# Shaping a minibinder for a Burkholderiaceae H-NS-like protein

The target is a DNA-binding protein from Burkholderiaceae that contains an H-NS-like C-terminal domain. The sequence used here may cover only part of the protein.

Target sequence: MSLESERAAAIVWIRVQMARHGLTLADLQAAGCFAVVVPPPAPAPAPTRTYRDAEGRKWDGQGEMPAWLQWAVNAGQSAEHFRVG

Starting binder, a helical miniprotein of 94 residues: SRERQMATLERNYEAHKKFLKRKLREMAEEEGFSEEEEEEIERRAVRGFRRRVRPLRRLVERNPDMPIEDINLMLLIILLKALDRLDRIRRRRQ

Here is the predicted structure of the unmutated complex.
């Protein structure tokens, strides 16, 4: 029996057992049984550093420099040219 | 990532354990189990559930790319087997 067939058989078994116990997926979801833990949010950006181009694209100075700003820097402009505030 | 998978496993394990305890309490109330009987059955059920989750935890630790869906599927199987065991205990008292 293939791995896919074993997975399918397990799912059928699960449905039968849930019916026998009077359970629904909604019951288990409400109990939090299938939650996905998200990573903590990124640290708040420093409030004094915002970069903006003429087209309104923004960057908060955190993480990887966006392509639009990287392009300007590669062309010889200073990132401070785009700084707002 | 391994951290996301492990955090999800631990959170969902606790939720499944709480769900199992709730179903056990409901059964105990319906069948009139004494407090001592309920506590002993709960202790054994929780121990068995934790024991069966231990290999899953190790599998997730060794497989950082394991899909969350597979983790949840395996937890559900373990829970359903634990509920079936409670149902057999209920039937023995009838």
């Amino acid at each position: 029996m293939s791995l896919e067939s074993e997975r399918a058989a397990a799912i059928v078994w699960i449905r039968v057992q849930m019916a026998r116990h009077g359970l629904t997926l909604a019951d288990l979801q409400a109990a939090g049984c299938f939650a996905v833990v998200v990573p903590p949010p990124a640290p708040a950006p420093a409030p004094t550093r915002t970069y903006r181009d003429a087209e309104g694209r923004k960057w908060d100075g955190q993480g990887e420099m966006p392509a639009w700003l990287q392009w300007a820097v590669n062309a010889g402009q200073s990132a401070e040219h785009f700084r707002v505030g | 990532s391994r951290e996301r998978q492990m955090a999800t496993l631990e959170r969902n394990y606790e939720a499944h354990k709480k769900f199992l305890k709730r179903k056990l309490r409901e059964m105990a109330e319906e069948e009139g189990f004494s407090e001592e009987e309920e506590e002993e059955i709960e202790r054994r059920a929780v121990r068995g559930f934790r024991r069966r989750v231990r290999p899953l935890r190790r599998l997730v630790e060794r497989n950082p790319d394991m899909p969350i869906e597979d983790i949840n599927l395996m937890l559900l199987i373990i829970l359903l087997k634990a509920l079936d065991r409670l149902d057999r205990i209920r039937r023995r008292r009838q």

The site on the target has a helical part and a loop. The helical part offers hydrophobic side chains, including Trp13, Ile14, Met18 and Leu28, among the polar Arg7, Gln17, Arg20 and His21. The largely nonpolar loop runs from Gly32 to Pro39. At the start, binder helix 1 lies mainly against the loop and helix 3 mainly against the helical part.

All structures and outcomes below come from computation, and no affinity has been measured. Each mutant is made from, and compared with, the best design so far, called the baseline.

## 1. L76Y, L80M, D84Q and D87Y

Together, L76Y, L80M, D84Q and D87Y are expected to reduce affinity. In the baseline, binder Leu76 and Leu80 meet target Ile14, Leu80 also touches target Trp13, Gln17 and Met18, and binder Asp84 forms a salt bridge with target Arg20. The mutant cannot be placed reliably, so disturbed packing and the lost charge are only possible causes. The starting design stays.

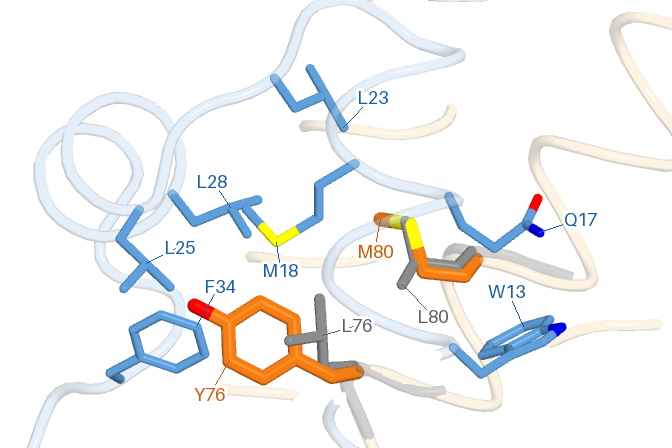
L80M and L76Y, overlaid on the earlier pose near target Trp13, Met18 and Leu28, with old side chains gray, new ones orange and target residues blue. These views use one predicted model apiece and draw its polar contacts as dashes; the text goes by what most predictions agree on, which may be fewer bonds.

## 2. F19L

F19L leaves predicted affinity about the same and is not kept. Binder Phe19 spans target Leu23, Leu28 and Ala31, whereas the smaller leucine reaches only Leu23. Binder Leu76 now meets target Leu28, which may offset the loss.

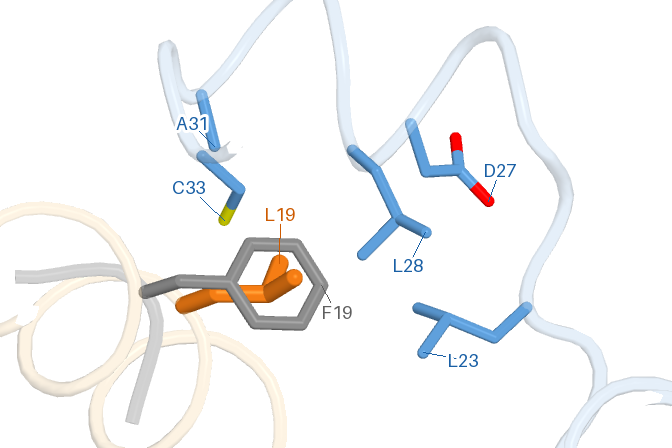
F19L beside target Leu23, Leu28 and Ala31.

## 3. F19A, L83I and D87E

Combining F19A, L83I and D87E is expected to reduce affinity, so the baseline stands. Alanine removes most of the hydrophobic surface of binder Phe19, and isoleucine reshapes the side chain lying against target His21. Either might loosen the fit, but the mutant's position is too uncertain to tell.

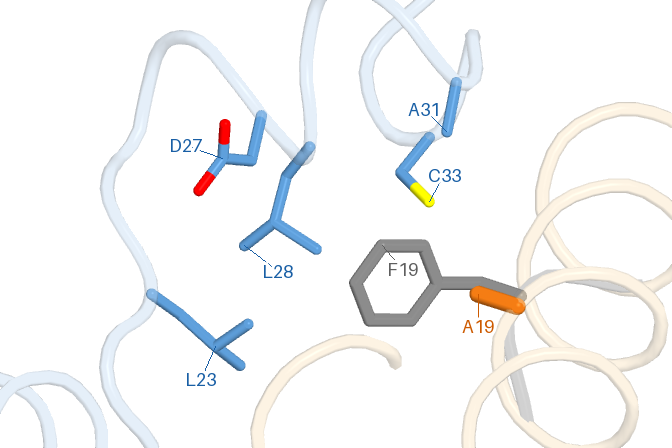
F19A, overlaid on the earlier pose near target Leu23, Leu28 and Ala31.

## 4. D70R, K81T, L83M and D87V

The mutant carrying D70R, K81T, L83M and D87V has lower predicted affinity and is set aside. Binder Asp70 pairs with target Arg7, so arginine here could turn attraction into repulsion. Threonine also lacks the long chain that binder Lys81 lays against target Trp13. Both explanations are inferences, as no dependable bound structure emerges.

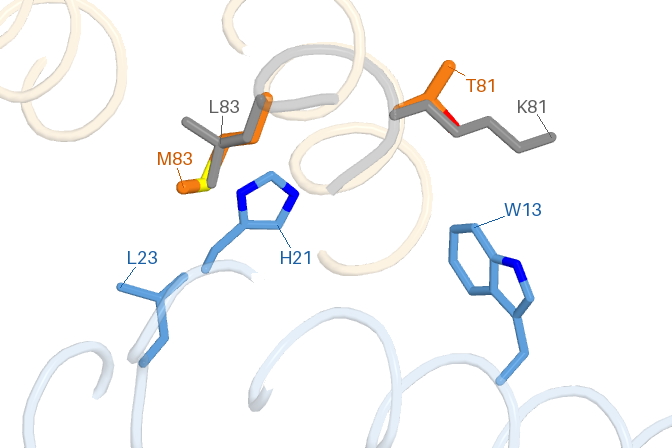
L83M and K81T, overlaid on the earlier pose near target Trp13, His21 and Leu23.

## 5. H16F

H16F is expected to enhance affinity, and the mutant becomes the baseline. Binder His16 touches target Cys33; phenylalanine keeps that contact and adds target Phe34. Binder Leu76 also gains contact with target Leu28. Because the substitution comes alone, it earns the credit, probably because a nonpolar ring suits these hydrophobic neighbors better than a polar imidazole does.

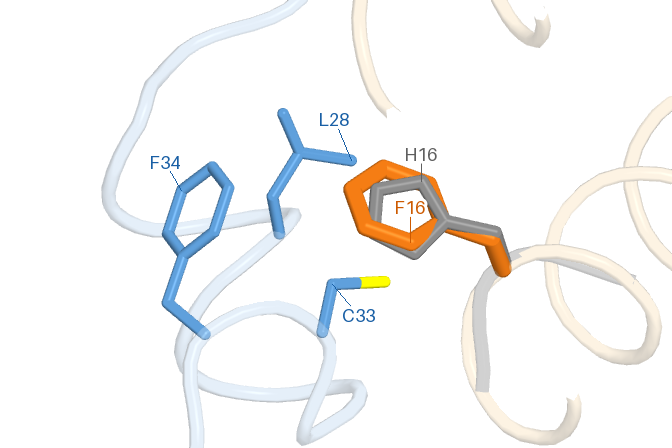
H16F near target Leu28, Cys33 and Phe34, with the old binder overlaid on the new pose.

## 6. A7L, F19Y, D70S and K81Q

Reduced affinity is expected from A7L, F19Y, D70S and K81Q, and none is retained. Serine gives up the charge that pairs with target Arg7, and tyrosine adds a hydroxyl to the ring that faces target Leu23 and Leu28. The other substitutions alter the partners of target Val37 and Trp13. With the new contacts uncertain, no single cause can be identified.

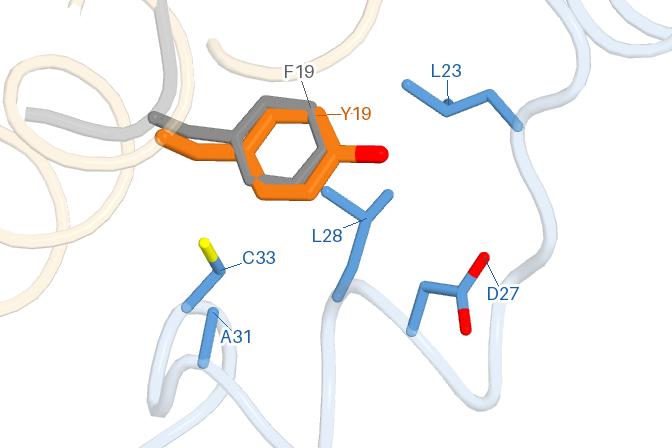
F19Y beside target Leu23, Asp27 and Leu28.

## 7. E3A, T8V, R11Q and F16H

E3A, T8V, R11Q and F16H are jointly expected to reduce affinity, leaving the baseline in place. The mutant has no trustworthy placement, but F16H undoes the favorable substitution of mutant 5. Valine also lacks the hydroxyl of binder Thr8, a residue that hydrogen-bonds to the backbone of target Val37.

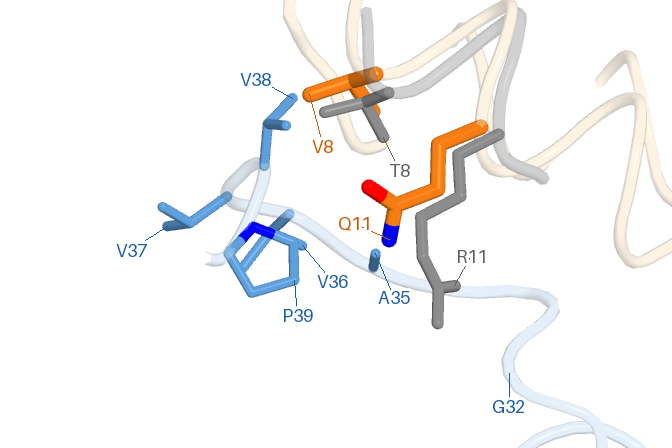
R11Q and T8V along target Gly32, Ala35 and Val37.

## 8. K18R, A82G and D84N

With K18R, A82G and D84N, predicted affinity rises, and all three enter the baseline. Binder Asp84, which by now hydrogen-bonds to target His21, gives way to an asparagine that bonds to target Gln17, Arg20 and His21. An amide both donates and accepts hydrogen bonds, which may suit this polar patch. Binder Arg18 only grazes target Ala31, and binder Gly82 has no steady contact. D84N is thus the likeliest contributor, although it is not tested alone.

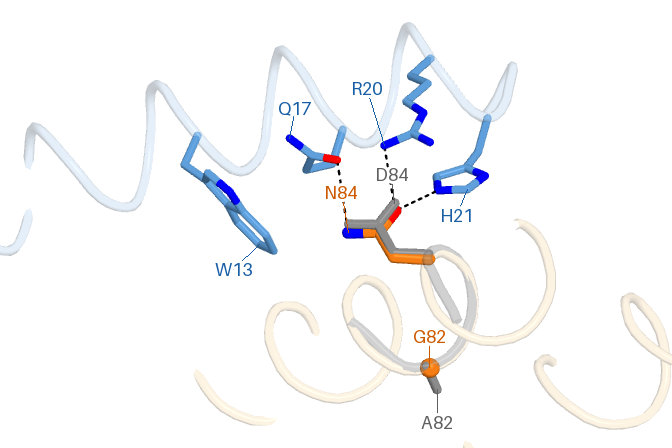
D84N and A82G with target Gln17, Arg20 and His21, the old binder overlaid on the new pose.

## 9. R4I, E37D and L73F

R4I, E37D and L73F make little difference to predicted affinity and are not adopted. Binder Ile4 rests on target Pro39, and binder Phe73 adds target Ala10 to the leucine's contacts with target Ile11 and Ile14. Binder Leu76, however, loses target Leu28, perhaps canceling these gains. Binder position 37 lies outside the interface.

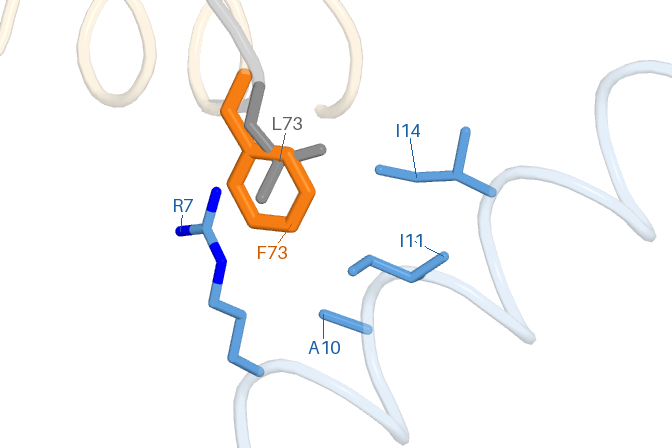
L73F beside target Ala10, Ile11 and Ile14.

## 10. A7F, F19K and L80W

A7F, F19K and L80W are expected to reduce affinity greatly and are discarded. Lysine puts a charge where binder Phe19 covers a mostly hydrophobic patch. Tryptophan may be too large for the place binder Leu80 occupies among target Trp13, Ile14, Gln17 and Met18. No reliable complex is available to check either idea.

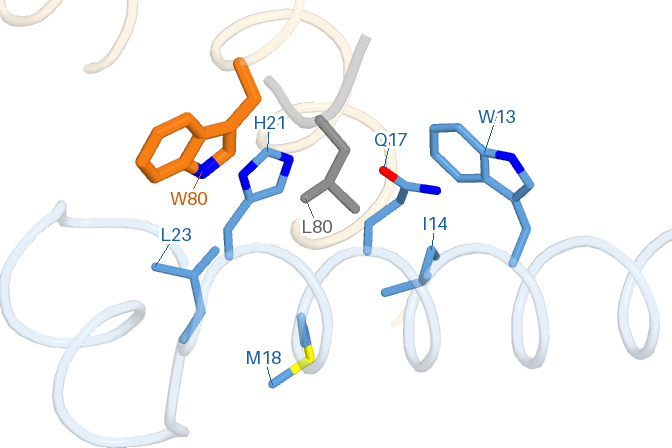
L80W among target Trp13, Ile14, Gln17 and Met18.

## 11. R11Q, E69K and L76P

A large fall in predicted affinity follows R11Q, E69K and L76P, so the baseline is unchanged. Binder Gln11 keeps the arginine's contacts, but Lys69 loses the salt bridge that Glu69 makes with target Arg7. Binder Pro76 touches target Phe34 in place of Ile14 and Leu28, and binder Asn12 loses part of its hold on the loop. Proline cannot donate a backbone hydrogen bond, so it may also distort helix 3.

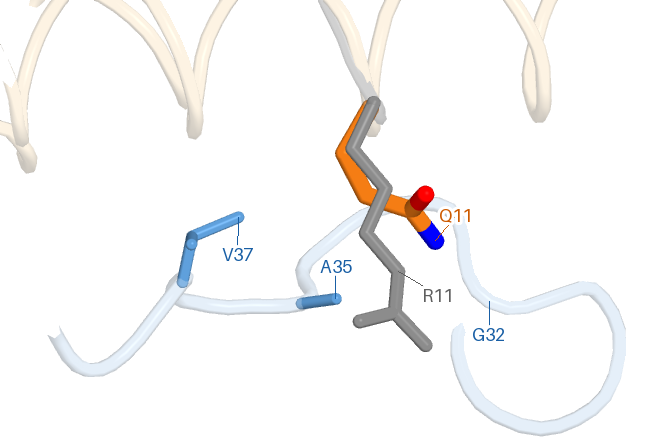
R11Q beside target Gly32, Ala35 and Val37.

## 12. N72Q

N72Q is expected to leave affinity essentially unchanged and is not carried forward. The longer amide still lies against target Phe34 and now hydrogen-bonds to its backbone. Losses elsewhere may balance this: binder Asn12 stops packing against target Ala35, while binder Glu69 and Leu76 part from target Arg7 and Leu28, respectively.

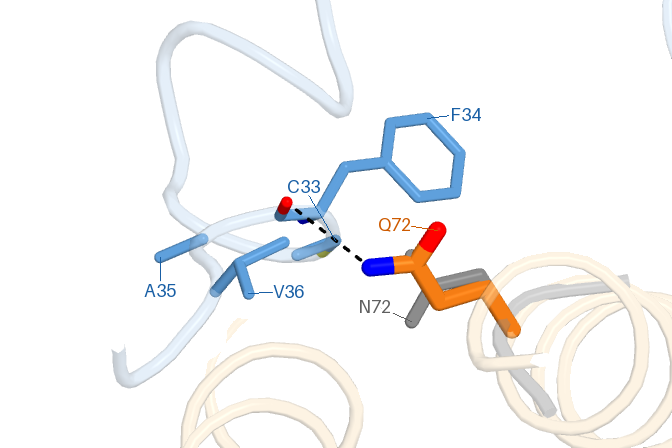
N72Q beside target Cys33, Phe34 and Ala35.

## 13. N12S, D70L and L76P

N12S, D70L and L76P are expected to reduce affinity sharply, and the baseline remains. Serine may be too short to reproduce the bonds from binder Asn12 to the backbone of target Cys33 and Ala35. Leucine cannot form a salt bridge with target Arg7, and proline again threatens helix 3. The bound arrangement is unresolved, and these effects cannot be separated.

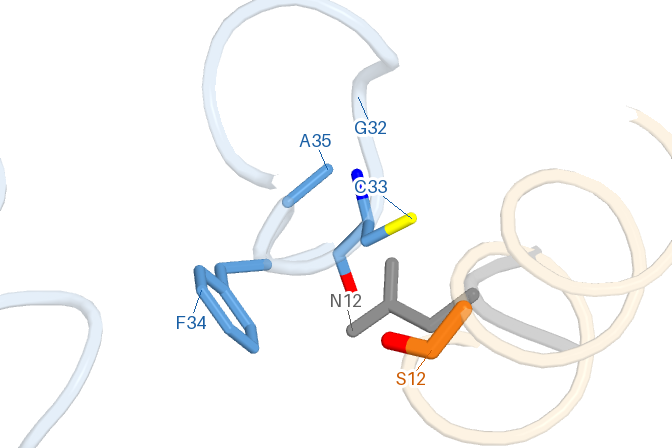
N12S, overlaid on the earlier pose along target Gly32 to Ala35.

## 14. R11H, N72Q, L73F and L79F

The combination of R11H, N72Q, L73F and L79F is expected to enhance affinity and becomes the baseline. Binder Leu79 only brushes target Leu28, whereas phenylalanine settles against target Leu23 and Leu28. Binder Gln72 bonds to the backbone of target Phe34, and binder Phe73 reaches target Ala10. Binder His11 keeps target Val37 but loses Ala35.

The losses of mutant 12 recur, but binder Phe16 now meets target Leu28 and binder Asn12 bonds to the backbone of target Gly32. Since N72Q and L73F appear earlier in neutral mutants, L79F is a plausible source of the gain, though R11H or the combination could matter.

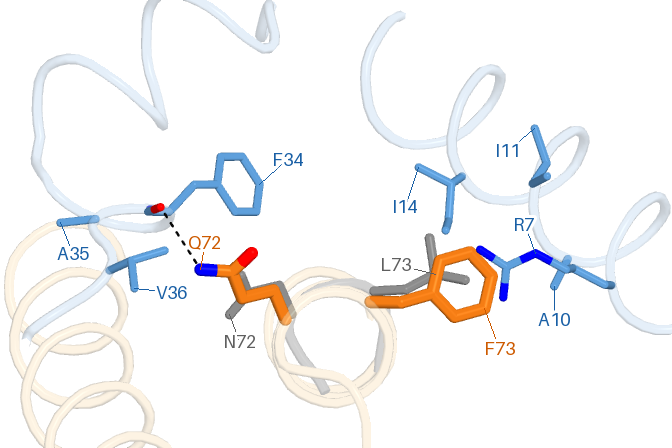
L73F and N72Q with target Ala10, Ile11, Ile14 and Phe34.

## 15. E35R, F49M and L83M

Enhanced affinity is expected from E35R, F49M and L83M, which all join the baseline. Binder Met83 lies against target His21 just as the leucine does, and binder positions 35 and 49, in helix 2, have no steady contact with the target. The contacts do not explain this gain.

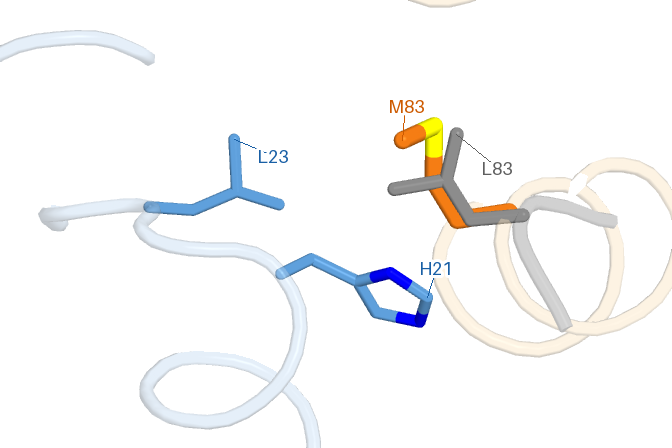
L83M beside target His21 and Leu23.

## 16. R4I, E42V and R62E

Predicted affinity holds about level with R4I, E42V and R62E, so they are left out. Binder Ile4 keeps the arginine's contact with target Pro39 and adds Val38, while the other substitutions lie outside the interface. As in mutant 9, extra packing at this end of the loop brings no evident benefit.

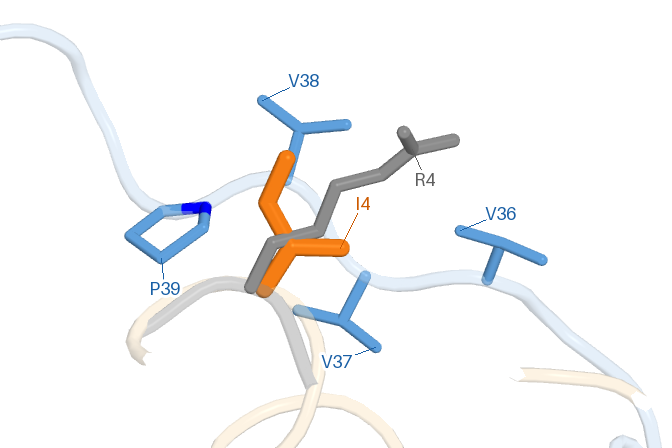
R4I along target Val36 to Pro39.

## 17. T8V, Q72N and M83L

T8V, Q72N and M83L are expected to reduce affinity greatly and are dropped. Binder Val8 touches target Val38 but loses the backbone bond to Val37, and binder Asn72 loses the backbone bond to target Phe34. Binder Arg4, Ala7 and His11 also lose their packing on the loop, suggesting that these bonds hold it in register. Binder Leu83 still meets target His21, although this reversal may contribute too.

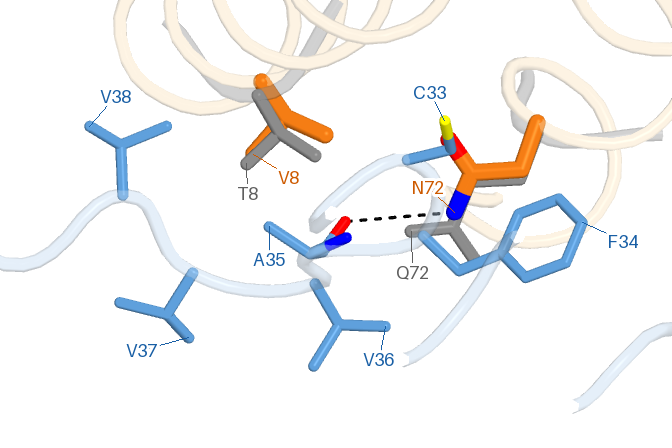
Q72N and T8V along target Cys33 to Val38.

## The resulting design

Mutant 15 is the best design overall, with a confidently modelled interface and a far more favorable binding prediction than the start. It carries R11H, H16F, K18R, E35R, F49M, N72Q, L73F, L79F, A82G, L83M and D84N.

Final sequence: SRERQMATLEHNYEAFKRFLKRKLREMAEEEGFSREEEEEIERRAVRGMRRRVRPLRRLVERNPDMPIEDIQFMLLIIFLKGMNRLDRIRRRRQ

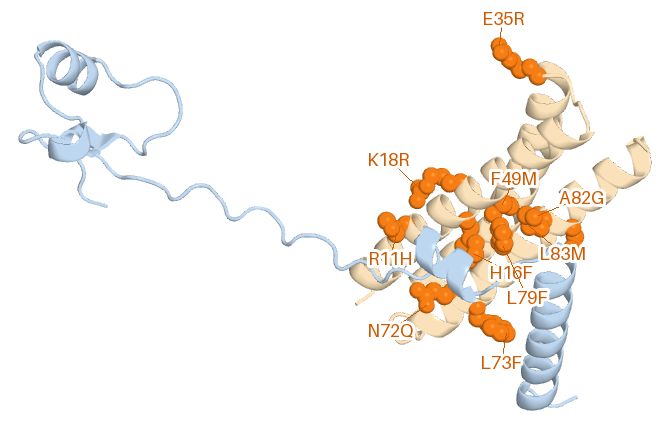
The whole final complex, with the target pale blue, the binder pale orange and side chains that differ from the start as orange spheres.

## What this target wants from a binder

The predictions favor a broad hydrophobic center. Binder Phe16, the only substitution to help on its own, covers target Leu28, Cys33 and Phe34. Binder Phe19 and Phe79 meet target Leu23 and Leu28, with leucine tolerated at position 19 in the starting design. Binder Phe73, Leu76, Ile77 and Leu80 gather around target Ile14, and binder Met83 rests on target His21.

Around this center, the predictions favor well-placed polar groups. Binder Thr8, Asn12 and Gln72 hydrogen-bond to the loop's backbone, which offers polar partners despite its nonpolar side chains. Binder Asp70 supplies a negative charge for target Arg7, and binder Asn84 an amide for target Gln17 and His21.

The predictions disfavor mutants with valine at binder position 8, serine at 12, alanine or lysine at 19, no acid at 70, proline at 76 or tryptophan at 80. Each of these appears only alongside other substitutions, so its individual cost remains an inference.